# Ranking minibinder variants against a bacterial nucleotidyl transferase domain

The target is a bacterial protein containing a polymerase nucleotidyl transferase domain, and the sequence here may cover just one domain. The binding site is a largely helical surface with adjoining loops, where aromatic and aliphatic side chains lie among a few charged ones.

Target sequence: MTGFDITRKCKESLVDYYGSRFRGLILYGSAARDQADAGSDIDLLVLLNKPFDYFQELRRIIDLLYPIQLESDQLISAKPAAFDDFEQSAIQLYRNAKREGLAL

Starting minibinder, 86 residues: MKELEALKKLKKASEEMIEKLEKGELSLAEYMEKIRELIEEPLPVHYKFLLKFMLRDAPNEGPPGHIFILNYAVSSAKNEIKELEQ

Computed backbone of the complex, before any changes:
């Protein structure tokens, strides 16, 4: 299964579960910079509306994506991000993802 | 139970790290070593994932980023401790 197929399935699952709370899915890291190799992680930010509890959303994302992880040769590293914090570049990760990332 | 004690350790360590980071008294190496120690605690699996992300990402953030994610750890552990003690 290709990386594009993997990310498409991730987005579909997240959209289905989160509905209107879903604000986007950002691919970042080496895959977004076109520097990925066979061992590279698929790094994702899941942009969500408030309210959310970071760990509740992280747990939920892990559970939602686990079946897709089983189909992937690459580790899927998906993290929630509050949409407003992402837009405001609250941490360096978000700043880098905005500069180099791909909206999926 | 062992998870409750681990969550209390996580919360306390995170609060202490936040205080030190605010004062400029916790180096990157010290921060990462504390995270490695917490990973060994019998925490629920999603806390271990977060701690591993924090460890991987630590060199790419400064103290404000470390404080940001530690505050999430404190808030979530506090809530889960409350639930387990009811």
């Amino acid at each position: 299964m290709t990386g594009f197929d993997i990310t498409r399935k991730c987005k579909e699952s997240l959209v289905d579960y989160y509905g209107s709370r879903f604000r986007g899915l950002i691919l970042y890291g080496s895959a977004a910079r076109d520097q990925a190799d066979a061992g590279s992680d698929i790094d994702l930010l899941v942009l969500l509306n408030k309210p959310f509890d970071y760990f509740q959303e992280l747990r939920r994302i892990i559970d939602l994506l686990y079946p897709i992880q089983l189909e992937s040769d690459q580790l899927i590293s998906a993290k929630p991000a509050a949409f407003d914090d992402f837009e405001q570049s609250a941490i360096q990760l978000y700043r880098n993802a905005k500069r180099e990332g791909l909206a999926l | 139970m062992k998870e409750l004690e681990a969550l209390k350790k996580l919360k306390k360590a995170s609060e202490e790290m936040i205080e030190k980071l605010e004062k400029g008294e916790l180096s990157l190496a010290e921060y990462m070593e504390k995270i490695r120690e917490l990973i060994e605690e019998p925490l629920p699996v999603h806390y271990k994932f977060l701690l591993k992300f924090m460890l991987r990402d630590a060199p790419n953030e400064g103290p404000p980023g470390h404080i940001f994610i530690l505050n999430y750890a404190v808030s979530s552990a506090k809530n889960e401790i409350k639930e387990l003690e009811q």

At the start, binder helices 3 and 4 cover target Y54 and F55, while the loop between them reaches target I91, Q92 and L93. All structures and binding effects below are computed, and none has been tested experimentally.

## 1. D57S

For D57S, the prediction is a loss of binding relative to the starting design. Binder D57, in helix 3, forms a salt bridge with target K79, and with serine the model finds no reliable binding pose. Losing the negative charge is a likely cause. The starting design stays.

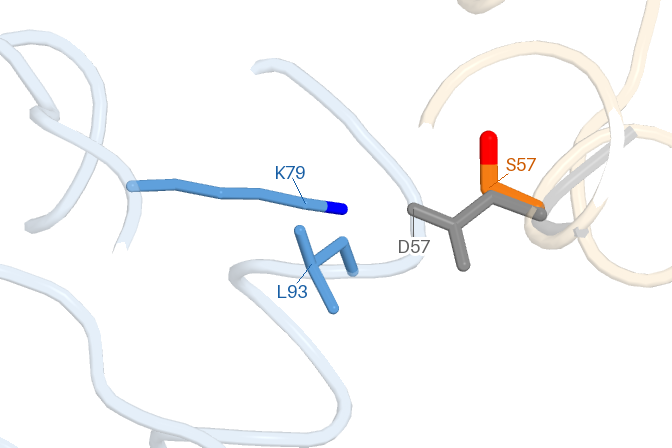
D57S laid onto the earlier pose near target K79 and L93, with the old side chain gray, the new one orange and target residues blue. The close-ups each come from a single predicted structure, whose polar contacts are dashed; the discussion ignores those that don't recur across predictions.

## 2. L50G

The model suggests that L50G raises affinity. The helix 3 leucine rests against target Y54 and F55, whereas glycine only grazes target F55 and L58. Binder L51 and M54 now reach the two target rings, while binder H46 and I69 lose contact with them. Removing bulk may let the helix settle more favorably. L50G is carried forward.

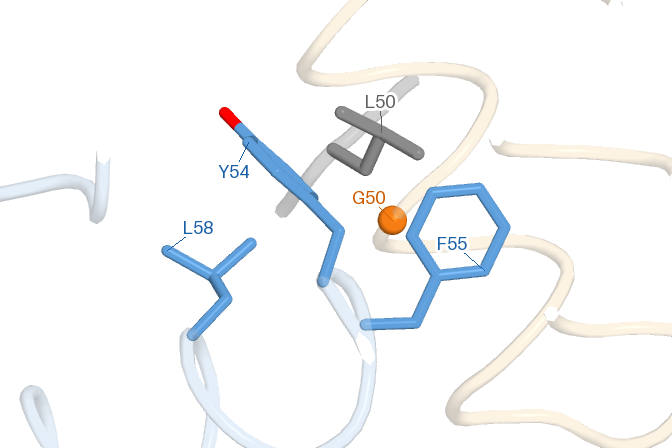
L50G beside target Y54, F55 and L58.

## 3. F53Y/D57H

F53Y/D57H makes for a much weaker predicted binder. In helix 3, binder F53 lies against target L58 and K79, and binder D57 pairs with that lysine. The variant cannot be placed with confidence. Removing the acid again looks costly, though the added hydroxyl may contribute.

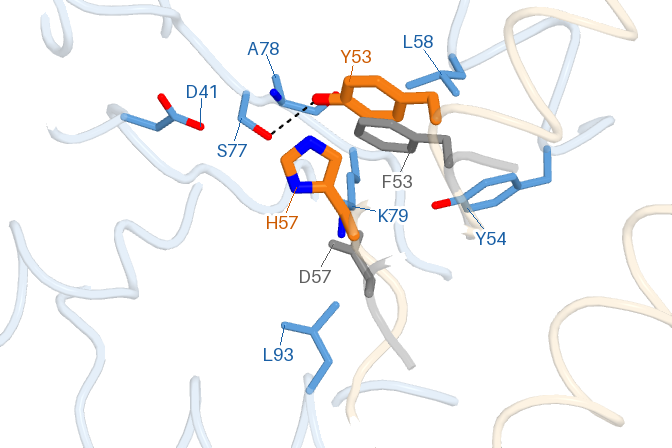
F53Y/D57H among target residues including Y54, L58, K79 and L93.

## 4. G65I/S76H

Modeled binding for G65I/S76H shows a large loss against the best design so far. In helix 4, binder G65 skims target I91, while binder S76 hydrogen-bonds to target D53 and touches target F55. No dependable pose emerges. Either larger side chain could crowd the interface.

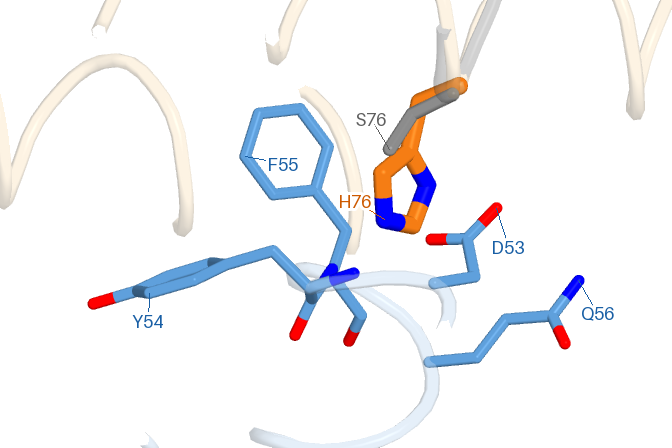
S76H laid onto the earlier pose, with target D53, Y54, F55 and Q56.

## 5. F53A

According to the model, F53A leaves affinity about where it was. Alanine keeps only a trace of the ring's contact with target L58 and K79, which suggests that this packing brings little net benefit. The L50G design remains the best so far.

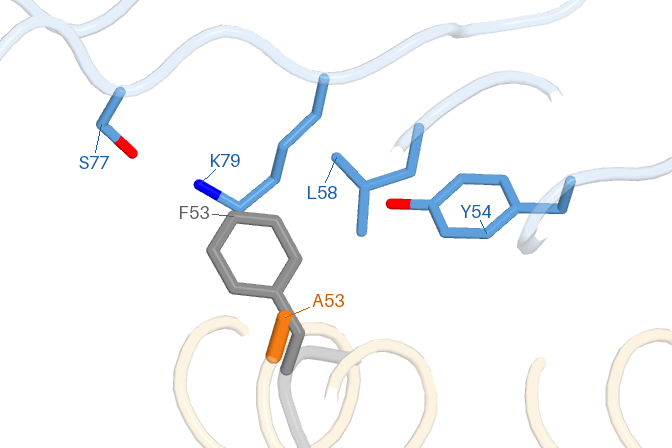
F53A near target Y54, L58, S77 and K79.

## 6. Y47F/S76K

Y47F/S76K is expected to bind far more weakly. Binder Y47 in helix 3 and S76 in helix 4 both contact target F55, and the variant has no trustworthy pose. Lysine could in principle pair with target D53, but it may be too long for the serine's space. The missing tyrosine hydroxyl could also matter.

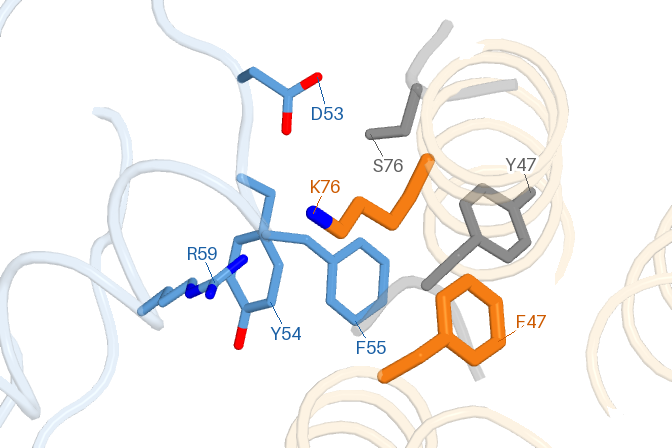
Y47F/S76K around target D53, Y54, F55 and R59.

## 7. G50F/F68G

The computed result for G50F/F68G is a large drop in binding. Binder F68, in helix 4, nestles among target D85, A90, I91 and Y94. The mutations remove that ring and put bulk back at binder position 50, and no convincing complex results. Either change could be responsible.

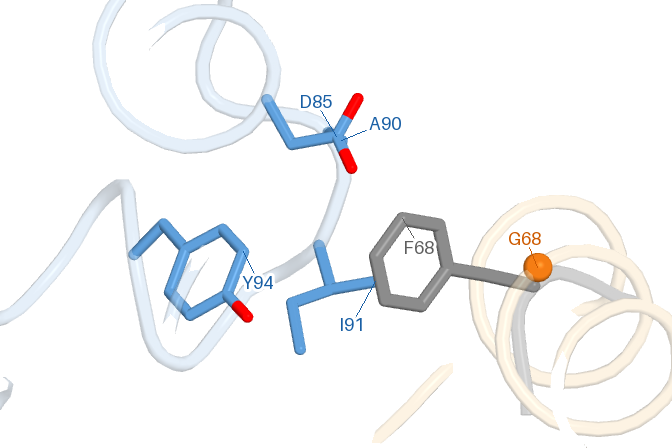
F68G laid onto the earlier pose, with target D85, A90, I91 and Y94.

## 8. F53E/E61F

The model puts affinity lower with F53E/E61F. Glutamate at binder position 53 keeps contact with target L58 but not K79. In the binder loop, E61 lies along target I91 and Q92 and hydrogen-bonds to the backbone of Q92 and L93, whereas phenylalanine retains only the I91 contact. A ring cannot replace those hydrogen bonds, which may explain part of the loss.

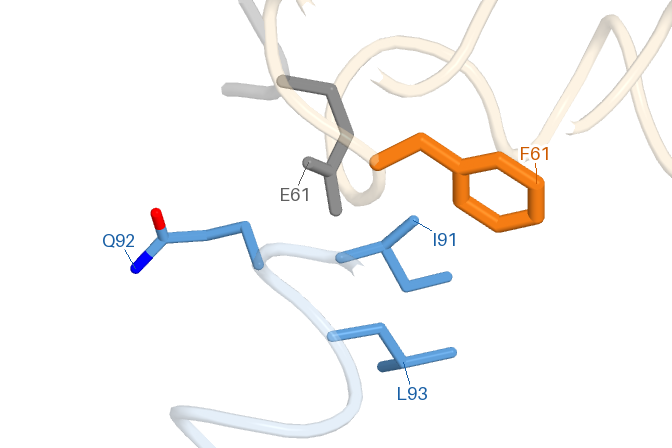
E61F beside target I91, Q92 and L93.

## 9. F53D/R56M

F53D/R56M gives a much stronger predicted binder. Aspartate gives up the ring's packing and only brushes target K79. Binder R56, also in helix 3, pairs with target D41 and D43 in the starting design but has no steady partner in the best design so far, and neither does methionine.

Elsewhere, binder H46 regains target F55 and binder S76 adds a hydrogen bond to its backbone, while binder L51 and M54 lose their contacts. A more negative helix may suit the region around target K79, but neither mutation can be credited alone. Both are carried forward.

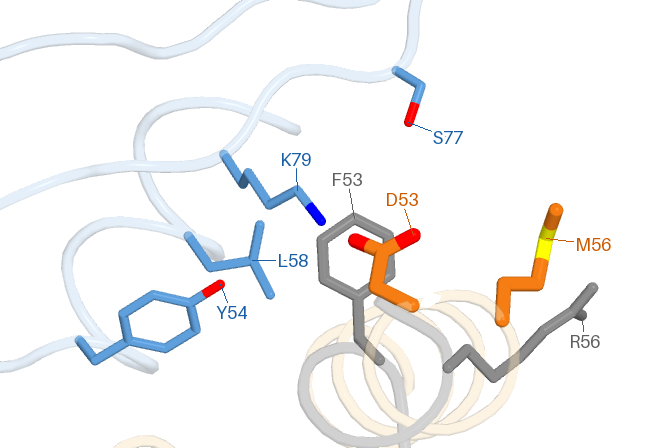
F53D/R56M with target Y54, L58, S77 and K79.

## 10. H46M/Y72F

For H46M/Y72F, predicted binding falls far below the best design so far. Binder H46 in helix 3 contacts target F55 and R59. Binder Y72 in helix 4 lies against target F52 and Y54 and hydrogen-bonds to target D85. Both mutations remove polar groups, but without a reliable pose the cause remains unclear.

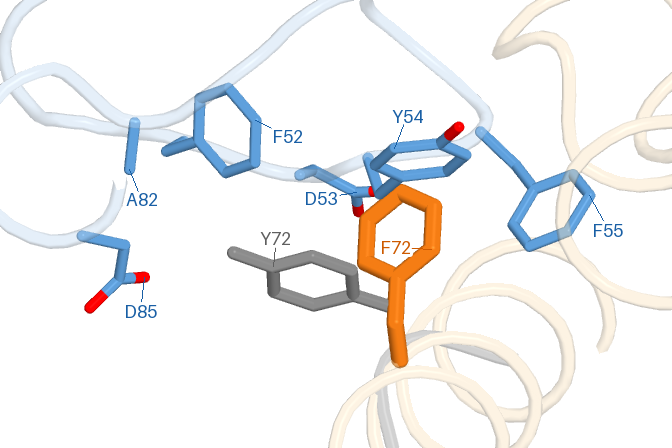
Y72F laid onto the earlier pose, near target F52, Y54 and D85.

## 11. H46W/N79K

The model suggests that H46W/N79K leaves affinity roughly unchanged. Tryptophan preserves the histidine's contacts with target F55 and R59. In helix 4, binder N79 hydrogen-bonds to target D53, which the lysine hardly reaches. Both mutations may be tolerated, or their effects may cancel. Neither is kept.

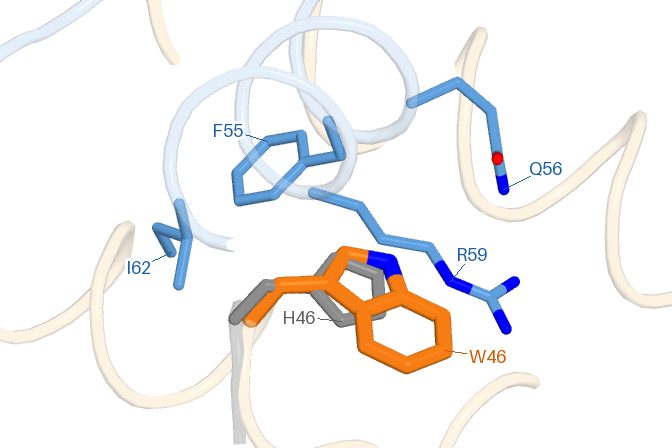
H46W beside target F55, Q56, R59 and I62.

## 12. E61D

E61D leaves the binder weaker in the model. Aspartate keeps the charge but loses the hydrogen bonds to the backbone of target Q92 and L93, along with most of the packing. It is one methylene shorter, so reach seems to matter here.

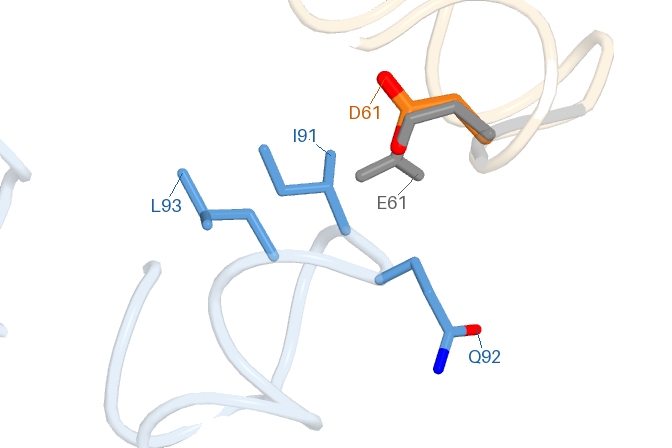
E61D near target I91, Q92 and L93.

## 13. G50W/S76M

With G50W/S76M, the predicted result is a large loss of binding. Binder G50 and S76 are both small residues next to target F55, and the serine hydrogen-bonds to that residue's backbone and to target D53. The model cannot settle on a pose, plausibly because of crowding, the lost hydroxyl or both.

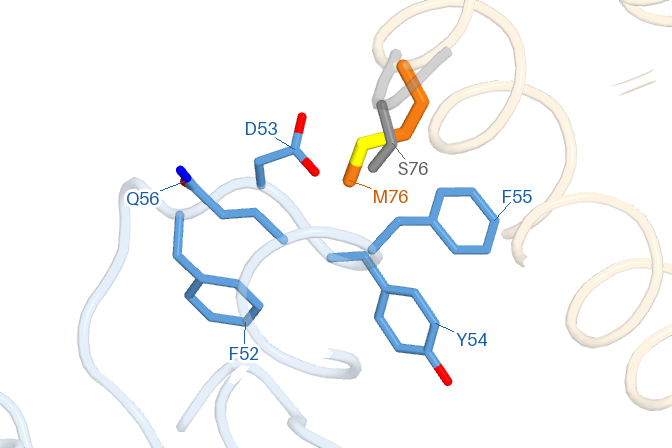
S76M among target residues including D53, Y54 and F55.

## 14. D57M/Y72E

Computed affinity is far lower with D57M/Y72E. Methionine trades the salt bridge to target K79 for contact with target L93. Glutamate still touches target Y54 but loses F52 and the hydrogen bond to D85, an acid that might also repel it. The loss could come from either position.

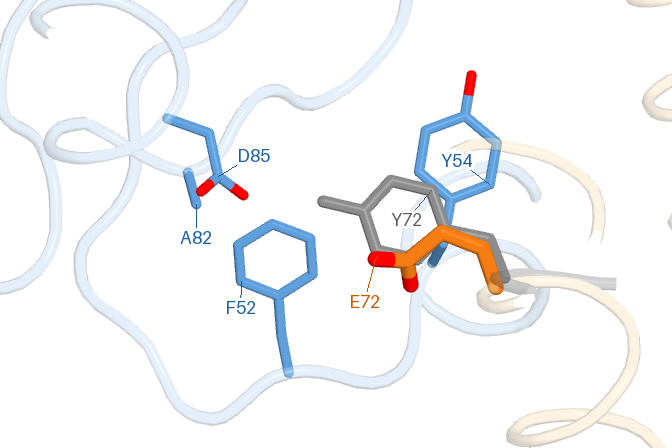
Y72E with target F52, Y54, A82 and D85.

## 15. G50Q

G50Q yields a far weaker predicted binder. Glutamine finds no stable target contact, and binder E61 loses its packing against target I91. This single mutation supports the idea that a large side chain at binder position 50 disturbs how the helix sits.

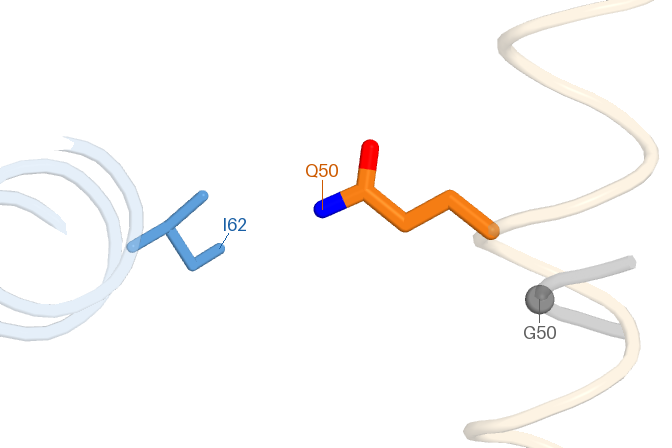
G50Q near target I62, with the old binder laid onto the new pose.

## 16. I69M/Y72H

For I69M/Y72H, predicted binding shows a gain over the best design so far. Binder I69 in helix 4 has no steady contact, whereas the longer, flexible methionine reaches target Y54. Histidine keeps a ring against target F52 and Y54, without the hydrogen bond to D85. Added packing may outweigh that loss, although the two effects are not separated. Both mutations are carried forward.

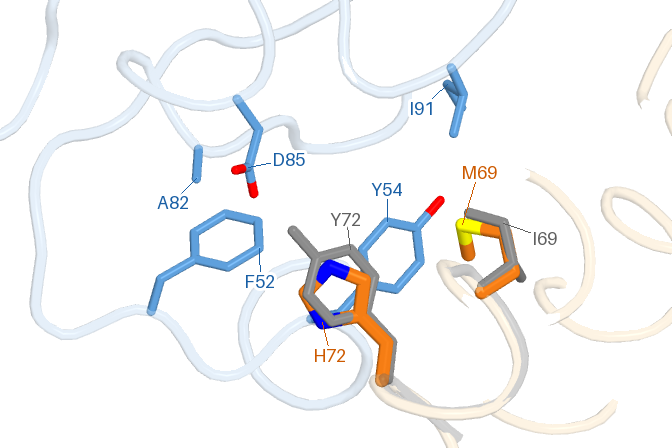
I69M/Y72H with target F52, Y54, A82, D85 and I91.

## 17. E61L

The model suggests that E61L lowers affinity sharply. Leucine only grazes target I91 and L93, and its side chain cannot accept hydrogen bonds from the target backbone. Together with E61D, this points to a need for both length and a polar tip.

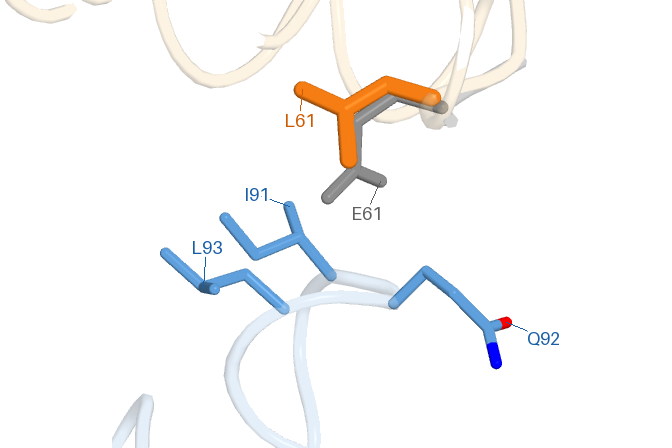
E61L beside target I91, Q92 and L93.

## 18. D53P/M69R

D53P/M69R is expected to weaken the binder. Proline at binder position 53 presses against target K79, while arginine gives up the methionine's contact with target Y54 and merely skims I91 and L93. Binder D57 loses its salt bridge, and binder E61 loses both its packing on target I91 and its hydrogen bond to Q92. Proline may distort helix 3, and arginine may fit the aromatic patch poorly. Neither is kept.

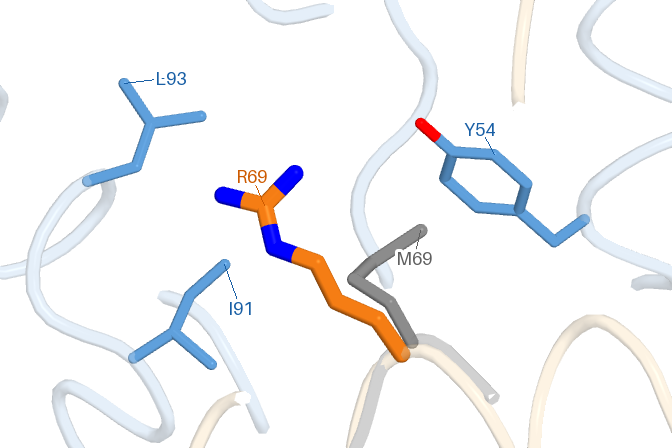
M69R near target Y54, I91 and L93.

## What this target wants from a binder

The best design overall is variant 16, carrying L50G/F53D/R56M/I69M/Y72H. It is predicted to bind far better than the start, and its interface is modeled with confidence.

Final sequence: MKELEALKKLKKASEEMIEKLEKGELSLAEYMEKIRELIEEPLPVHYKFGLKDMLMDAPNEGPPGHIFMLNHAVSSAKNEIKELEQ

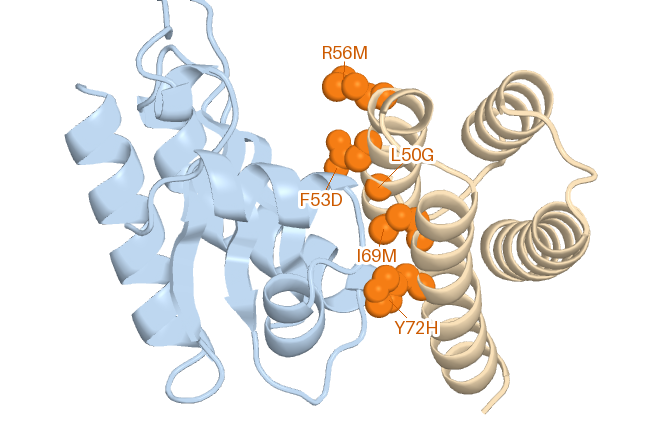
The final complex, with the target pale blue, the binder pale orange and side chains that differ from the start as orange spheres.

The predictions favor covering the target's aromatic patch with rings and nonpolar side chains. Binder H46, Y47 and A73 meet target F55, binder M69 and H72 meet target Y54, and H72 also reaches target F52. Beyond this patch, binder F49 covers target I62 and binder F68 sits against target I91 and Y94.

They also favor well-placed polar groups: an acid at binder position 57 for target K79, glutamate at 61 for the backbone of target Q92 and L93, and a small hydroxyl at 76 for target D53 and the F55 backbone. The evidence for binder positions 68 and 76 comes only from paired mutations. Glycine fares best at binder position 50, and position 53 needs no ring, with aspartate there favored alongside methionine at 56.

On the binder, the predictions argue against bulk at 50 or 76, removing the charge at 57, a shorter or nonpolar residue at 61, and probably losing the rings at 68 or 72.